The binder covers a surface made of strand and helix on an archaeal protein containing a polymerase beta nucleotidyltransferase domain. Hydrophobic side chains lie there beside several aspartates. The binder is a nanobody, numbered sequentially along its chain. All structures and effects described come from prediction and may not reflect real binding.

Target sequence: MSVNNIQFTKTEIIILKFIFKHFKERYNARKIAKKLDLNHAHTNKLCNLLSKKNLLTKKYIGNSIYYKFKYNDEFAIGFIRYILSLEINYFPKWHKVLLYNLNKFNDLIEFGCIFGSSIVNSNFNDIDVFLIYDKKNVKKIKNIKKEIMVSGLVDKPIRYVEITSLDFDKNIDDPIFYNIFSKNIIFYNPKKYVELVIKWLN

Starting nanobody: QVQLQESGGGLVQAGGSLRLSCKASGITSSWYRRTWYRQAPGKERELVALIMSEMLRYTVDSVKGRFTISRDNVQNTVYLEMNNLKPEDTAVYYCNARLRGRKLEYWGQGTQVTVSS

Predicted starting complex, target first:
């Protein structure tokens, strides 16, 4: 991937997204490598390269270097927003039918993502979907959920976790939302996701 | 003073059902997070289910499809409907409430659920 003669490997992008989404954490290269099942030495090299590209900050704690995304940098924010907008295009083929059905929500929601075991484990029993939407759309959302269920096109049950925009703003500090925001695949409005992460940190 | 009172625990055979209740007193209906936890012998306390706001309900993967959390705002009571119980569900079940805008959590004394084979 290249932007104005700046090139990124697939692994750099994986590391960058992981660090961005774990916005409450600060990890060293060993922990990042363990969490992503990557080679430690290579991960250390790539984290250092991402820092030289002005996307990560370093902090020295004892004998270790810890990395965090540059959440206050306009280039870094612009880049991660672009990267996240492409995330769904690299999702496995079995998700195409799921995405077609989830896209029926797009005009009615402020944010939508897939989370839980379905994005981590190939042997999952259901699909967890998180939706944020305005209270005025509750009836329309209910109708779409029923339409998706009745169609039978998605072969695993979908478990919806839903909240209105107002209630989300009042409860953003609840640990459940960090769990959802740190491990997900965004199907709608990665711009909003980035805005919420920045708002959370400020 | 806030008090949480669990009820509905007991001994049940595998495949059976129980309904736990957690009645809260000394609080208003402005509570927005109610939670069930459980602790098996020799293990750490773990989240089971929570209810927040008007619509957000969540259950952990190990019990989803079998356990359902609900709330009666008139009675100020939260329920945990447990179906298809398994021996590994054996634990002391605790209810918890978190006050909005404060760092205060309240715990019930717990109710024992024992699932025999």

At the start, CDR2 supplies most of the contact, lying across target V161, I163, I176 and F177. Binder R33 forms a salt bridge with target D174, as does framework K64 with target D126 and D128. Each step mutates the parent, the best design so far.

Against the starting design, the S53→T + L56→F + G101→R variant wins on predicted affinity and becomes the parent. In CDR2, F56 keeps the leucine's contacts with target V161, I163 and F177 and adds F130 and I176, so the larger ring plausibly fills this hydrophobic patch better. T53 only grazes target E162 and D167, and R101 in CDR3 makes no lasting contact. No mutation's share is isolated.

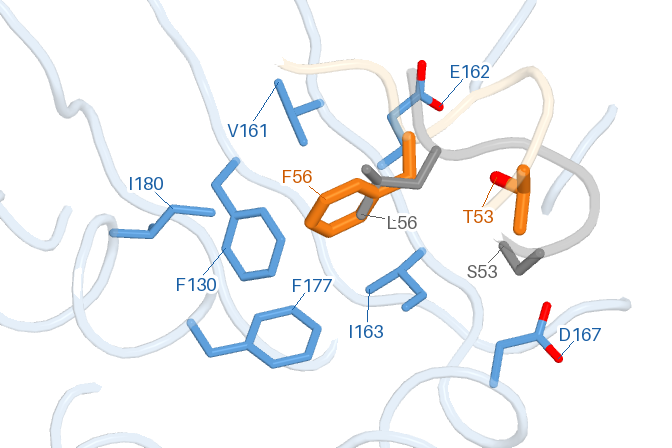
L56→F and S53→T near target F130, V161, I163, D167 and F177, with old side chains gray, new ones orange and target residues blue. The close-ups each come from a single predicted structure, whose polar contacts are dashed; some don't hold up in repeat predictions, and the text doesn't count them.

T53→D + F56→S + R102→Y seems, in the model, to hurt binding severely and is discarded. The variant cannot be placed reliably, so only the old contacts offer clues. Serine removes the ring from the hydrophobic patch, and aspartate would put negative charge near target E162 and D167. R102 has no stable contact to lose.

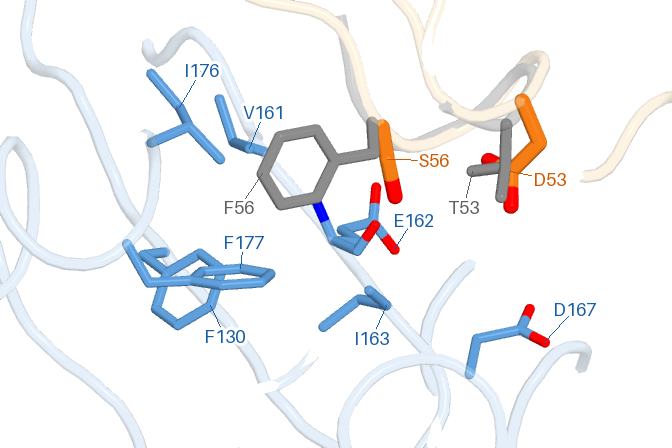
F56→S and T53→D laid onto the parent's pose, near target F130, E162, I163, D167 and F177.

With M52→L + R100→K, predicted binding improves, and both are carried forward. L52 in CDR2 retains contact with target D174 and F177 and also reaches N171; its branched, less flexible side chain may fit this spot better. K100 in CDR3, like the arginine, only brushes target K170 and N171. The contacts point toward position 52, but neither mutation is tested alone.

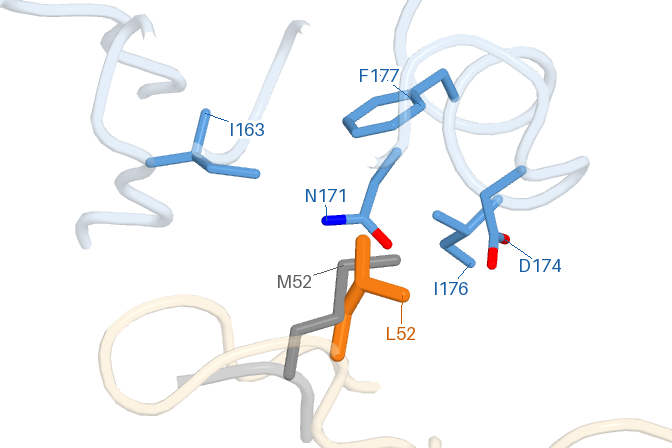
M52→L among target N171, D174, I176 and F177.

Relative to the parent, R33→S + F56→S + Y58→A is expected to bind far worse and is dropped. No dependable complex emerges. The mutations remove the CDR1 salt bridge to target D174, the ring at 56, and the CDR2 tyrosine resting on target F115 and I176. Any of these losses could be responsible.

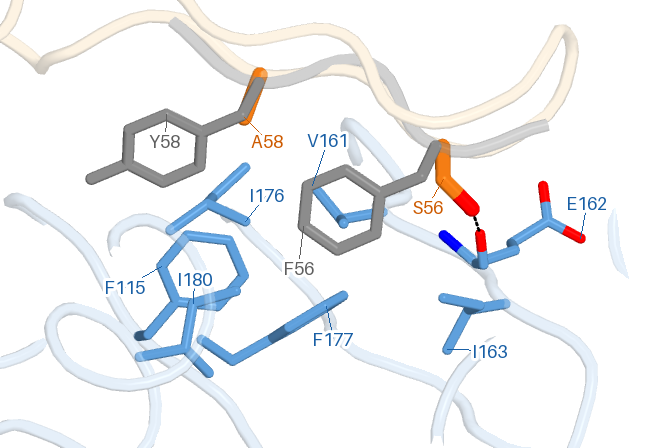
F56→S and Y58→A near target F115, V161, I163, I176 and F177.

With M55→L in place, the binder's modelled hold on the target stays about the same, and the parent stands. The CDR2 methionine touches target Y133, E162 and T164, whereas the shorter leucine keeps only E162. The extra contacts apparently contribute little.

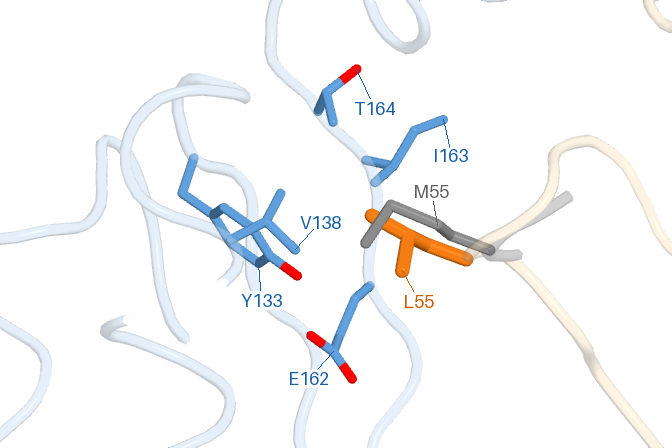
M55→L beside target Y133, E162 and T164.

Against the parent, the W31→K variant wins on predicted affinity and is adopted. Neither side chain at this CDR1 position makes lasting contact with the target. Elsewhere, binder D61 gains a hydrogen bond to target S117. Lysine may suit the nearby acidic surface, but the contacts do not directly explain the gain.

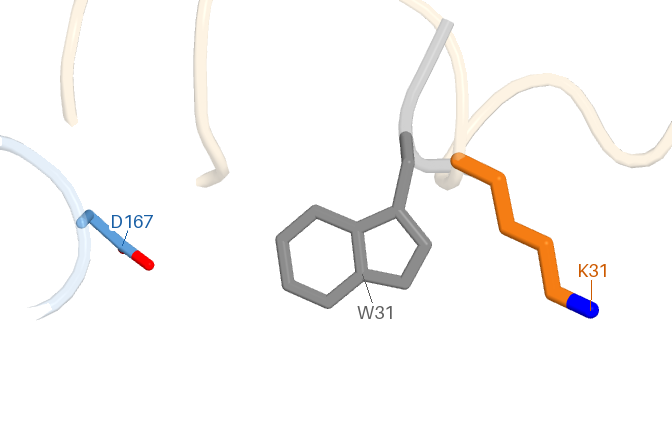
W31→K, with target D167.

L52→I + F56→L + Y58→G appears to hurt predicted binding greatly and is rejected. The model finds no trustworthy placement. Isoleucine branches closer to the backbone than the leucine lying against target F177, leucine at 56 restores the smaller starting residue, and glycine abandons target F115, I176 and I180. Losing both rings is a plausible cause.

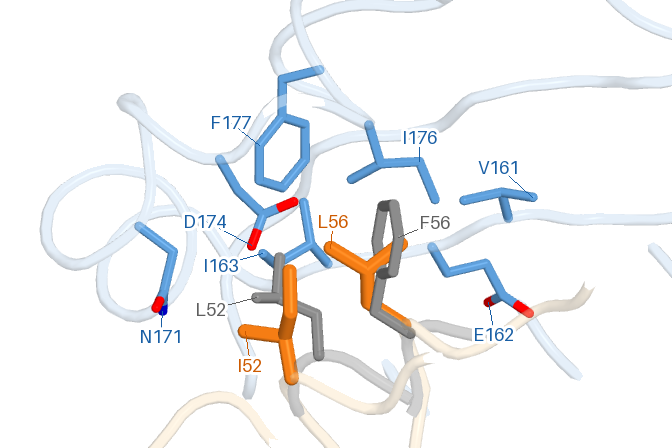
F56→L and L52→I near target V161, I163, N171, I176 and F177.

With R33→K + L50→F + L52→K, computed binding weakens sharply, and the parent is kept. The binding position becomes uncertain. K33 preserves charge but may not reproduce arginine's pairing with target D174. F50 could crowd target I176, which the CDR2 leucine already touches, and K52 would set a charge against target F177. These possibilities cannot be separated.

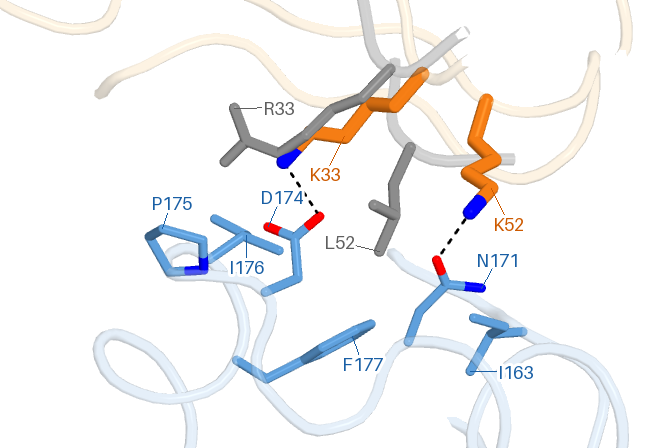
L52→K and R33→K near target N171, D174, I176 and F177.

Relative to the parent, R57→I is expected to bind about the same and is not adopted. Both side chains only skim target V161, and the loss of contact between binder L52 and target D174 has no evident cost. Although it lies between the two CDR2 rings, position 57 seems largely uninvolved.

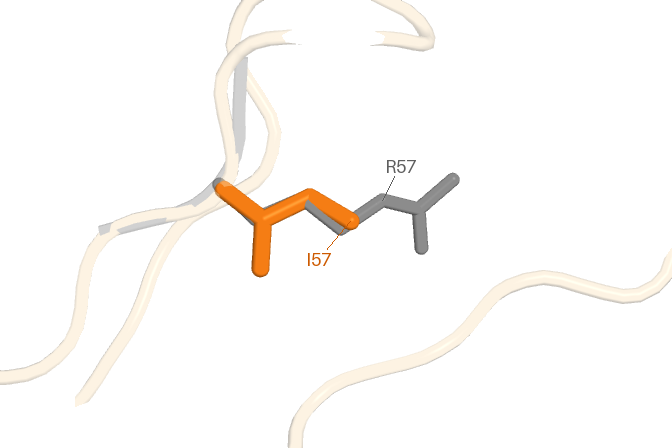
R57→I, with no target residue close enough to draw.

Given T28→D + M55→L + L99→D, the predicted grip is essentially unchanged, so the parent stays. Positions 28 in CDR1 and 99 in CDR3 lack stable contacts before and after, which may be why aspartate is tolerated. L55 keeps target Y133 and E162 but leaves I163 and T164. The bond from binder D61 to target S117 also disappears, casting doubt on its role in the earlier gain.

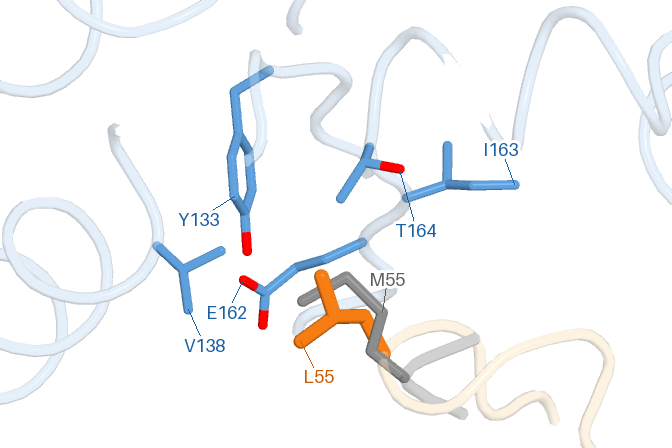
M55→L near target Y133, E162, I163 and T164.

Against the parent, the R57→F + Y58→N variant loses heavily on predicted affinity and is set aside. F57 grazes target V161 just as arginine does. N58 hydrogen-bonds to target R159 and touches V161, but gives up F115, I176 and I180, while binder K64 comes near the like-charged R159. The new polar bond seems a poor exchange for hydrophobic coverage, although F57 may contribute.

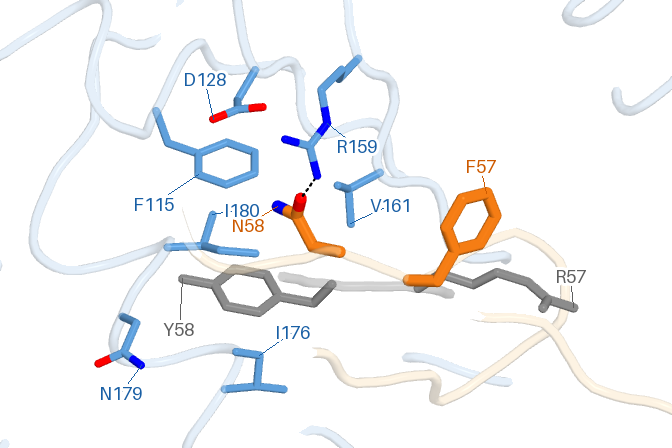
Y58→N and R57→F near target F115, R159, V161, I176 and I180.

M55→L, now alone on the K31 parent, looks neutral for predicted binding and is not retained. Leucine keeps target E162 and loses Y133, I163 and T164, while binder F56 picks up E162. Methionine's longer reach again seems dispensable.

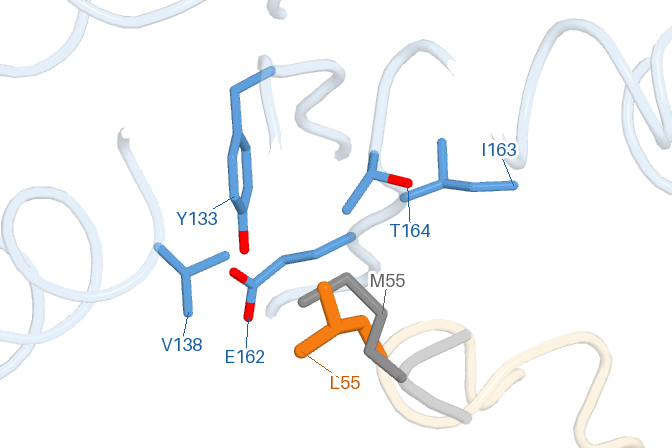
M55→L alongside target Y133, V138, E162, I163 and T164.

With R57→I + L99→D, modelled binding holds steady, leaving the parent in place. I57 remains marginal to target V161, and D99 makes no lasting contact. Binder M55 gains a backbone hydrogen bond with target E162 and L52 leaves target D174, with no net effect.

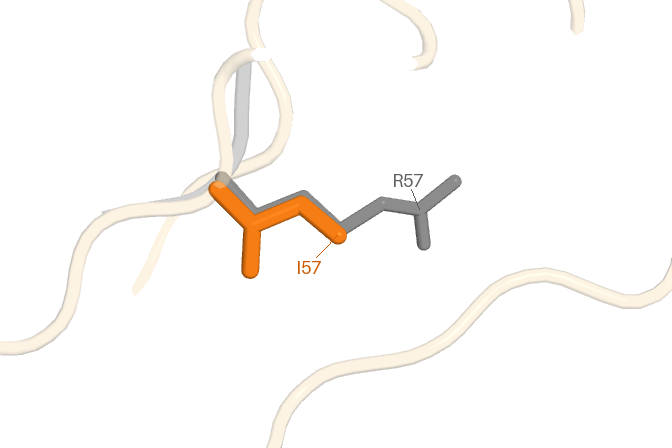
R57→I, with no target residue within drawing range.

Relative to the parent, R33→Q + F56→N + K100→I is predicted to bind far worse and is discarded. No reliable arrangement is found. The mutations remove the charges pairing with target D174 and D173, the latter a salt bridge that K100 makes in the current parent. They also put a small polar amide in the hydrophobic patch. Their individual costs are unknown.

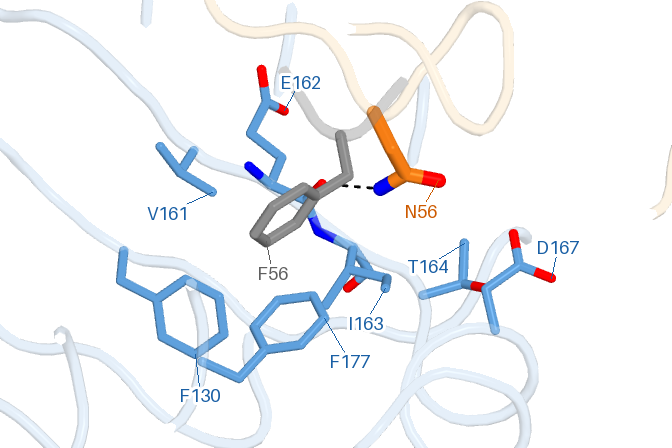
F56→N near target F130, V161, I163 and F177.

With Y58→Q present, the binder's computed hold loosens, and tyrosine is kept. Glutamine only brushes target F115, V161, I176 and I180, and binder K64 approaches the like-charged target R159. A slim polar side chain apparently cannot cover this nonpolar surface as the ring does.

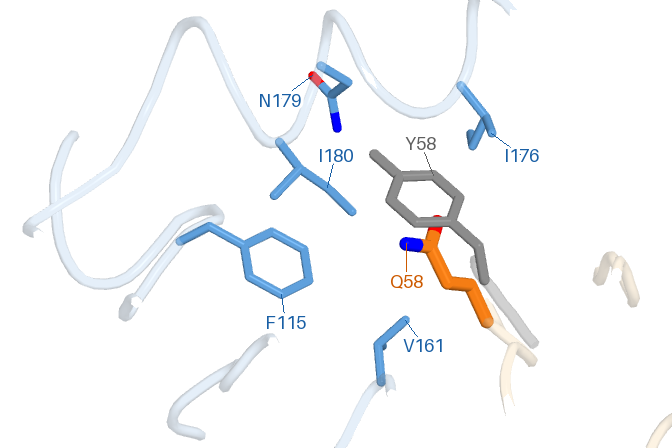
Y58→Q facing target F115, V161, I176 and I180.

Against the parent, the Y58→L variant loses by a wide margin on predicted affinity and is rejected. Leucine contacts target F115, I176 and V161 but misses I180. It fares worse than glutamine, which the contacts do not explain. Hydrophobicity alone is evidently insufficient, suggesting that tyrosine's reach and flat shape matter.

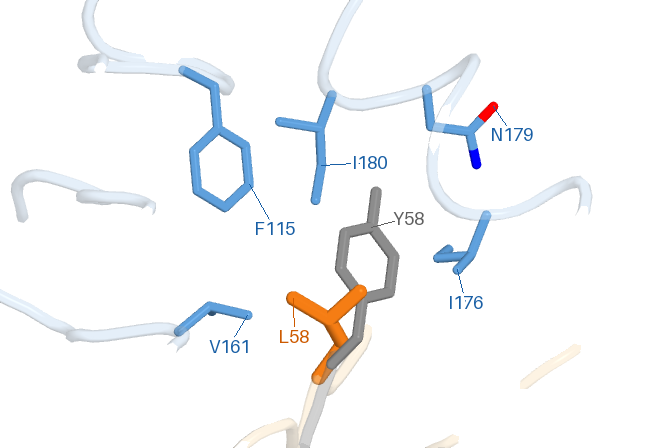
Y58→L facing target F115, V161, I176 and I180.

The best design overall is the parent established at step 6, carrying W31→K + M52→L + S53→T + L56→F + R100→K + G101→R. It is predicted to bind far better than the start, with a confidently modelled interface.

Final nanobody: QVQLQESGGGLVQAGGSLRLSCKASGITSSKYRRTWYRQAPGKERELVALILTEMFRYTVDSVKGRFTISRDNVQNTVYLEMNNLKPEDTAVYYCNARLKRRKLEYWGQGTQVTVSS

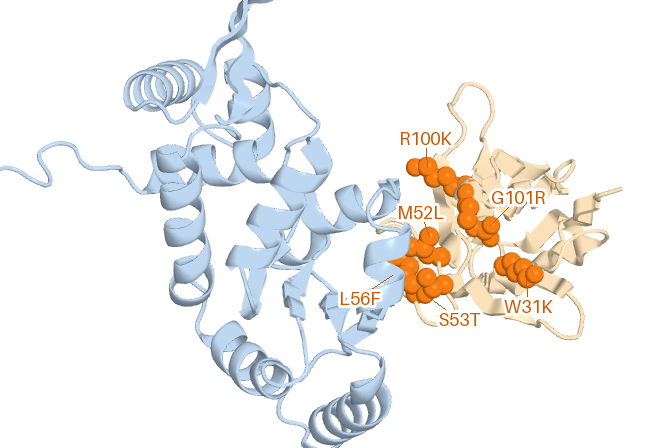
The final complex, with the target pale blue, the binder pale orange and side chains that differ from the start as orange spheres.

The predictions favor a hydrophobic CDR2 with two aromatic side chains. Binder F56 covers target F130, V161, I163, I176, F177 and I180, and binder Y58 covers target F115, I176 and I180. The evidence is most direct for Y58, where single substitutions weaken predicted binding; position 56 changes only in combinations. Binder L50 and L52 extend the nonpolar contact, and T53 sits against target I163 and D167.

Around this core, the favored design offers positive charges to target aspartates: R33 to D174, K100 to D173 and K64 to D128, though none of these pairings is tested in isolation. Lysine is preferred to tryptophan at binder position 31, while positions 28, 55, 57 and 99 tolerate some change without benefit. The predictions argue against smaller or nonaromatic residues at 56 and 58 and, less certainly, against replacing R33, enlarging L50, or placing lysine at 52 or aspartate at 53.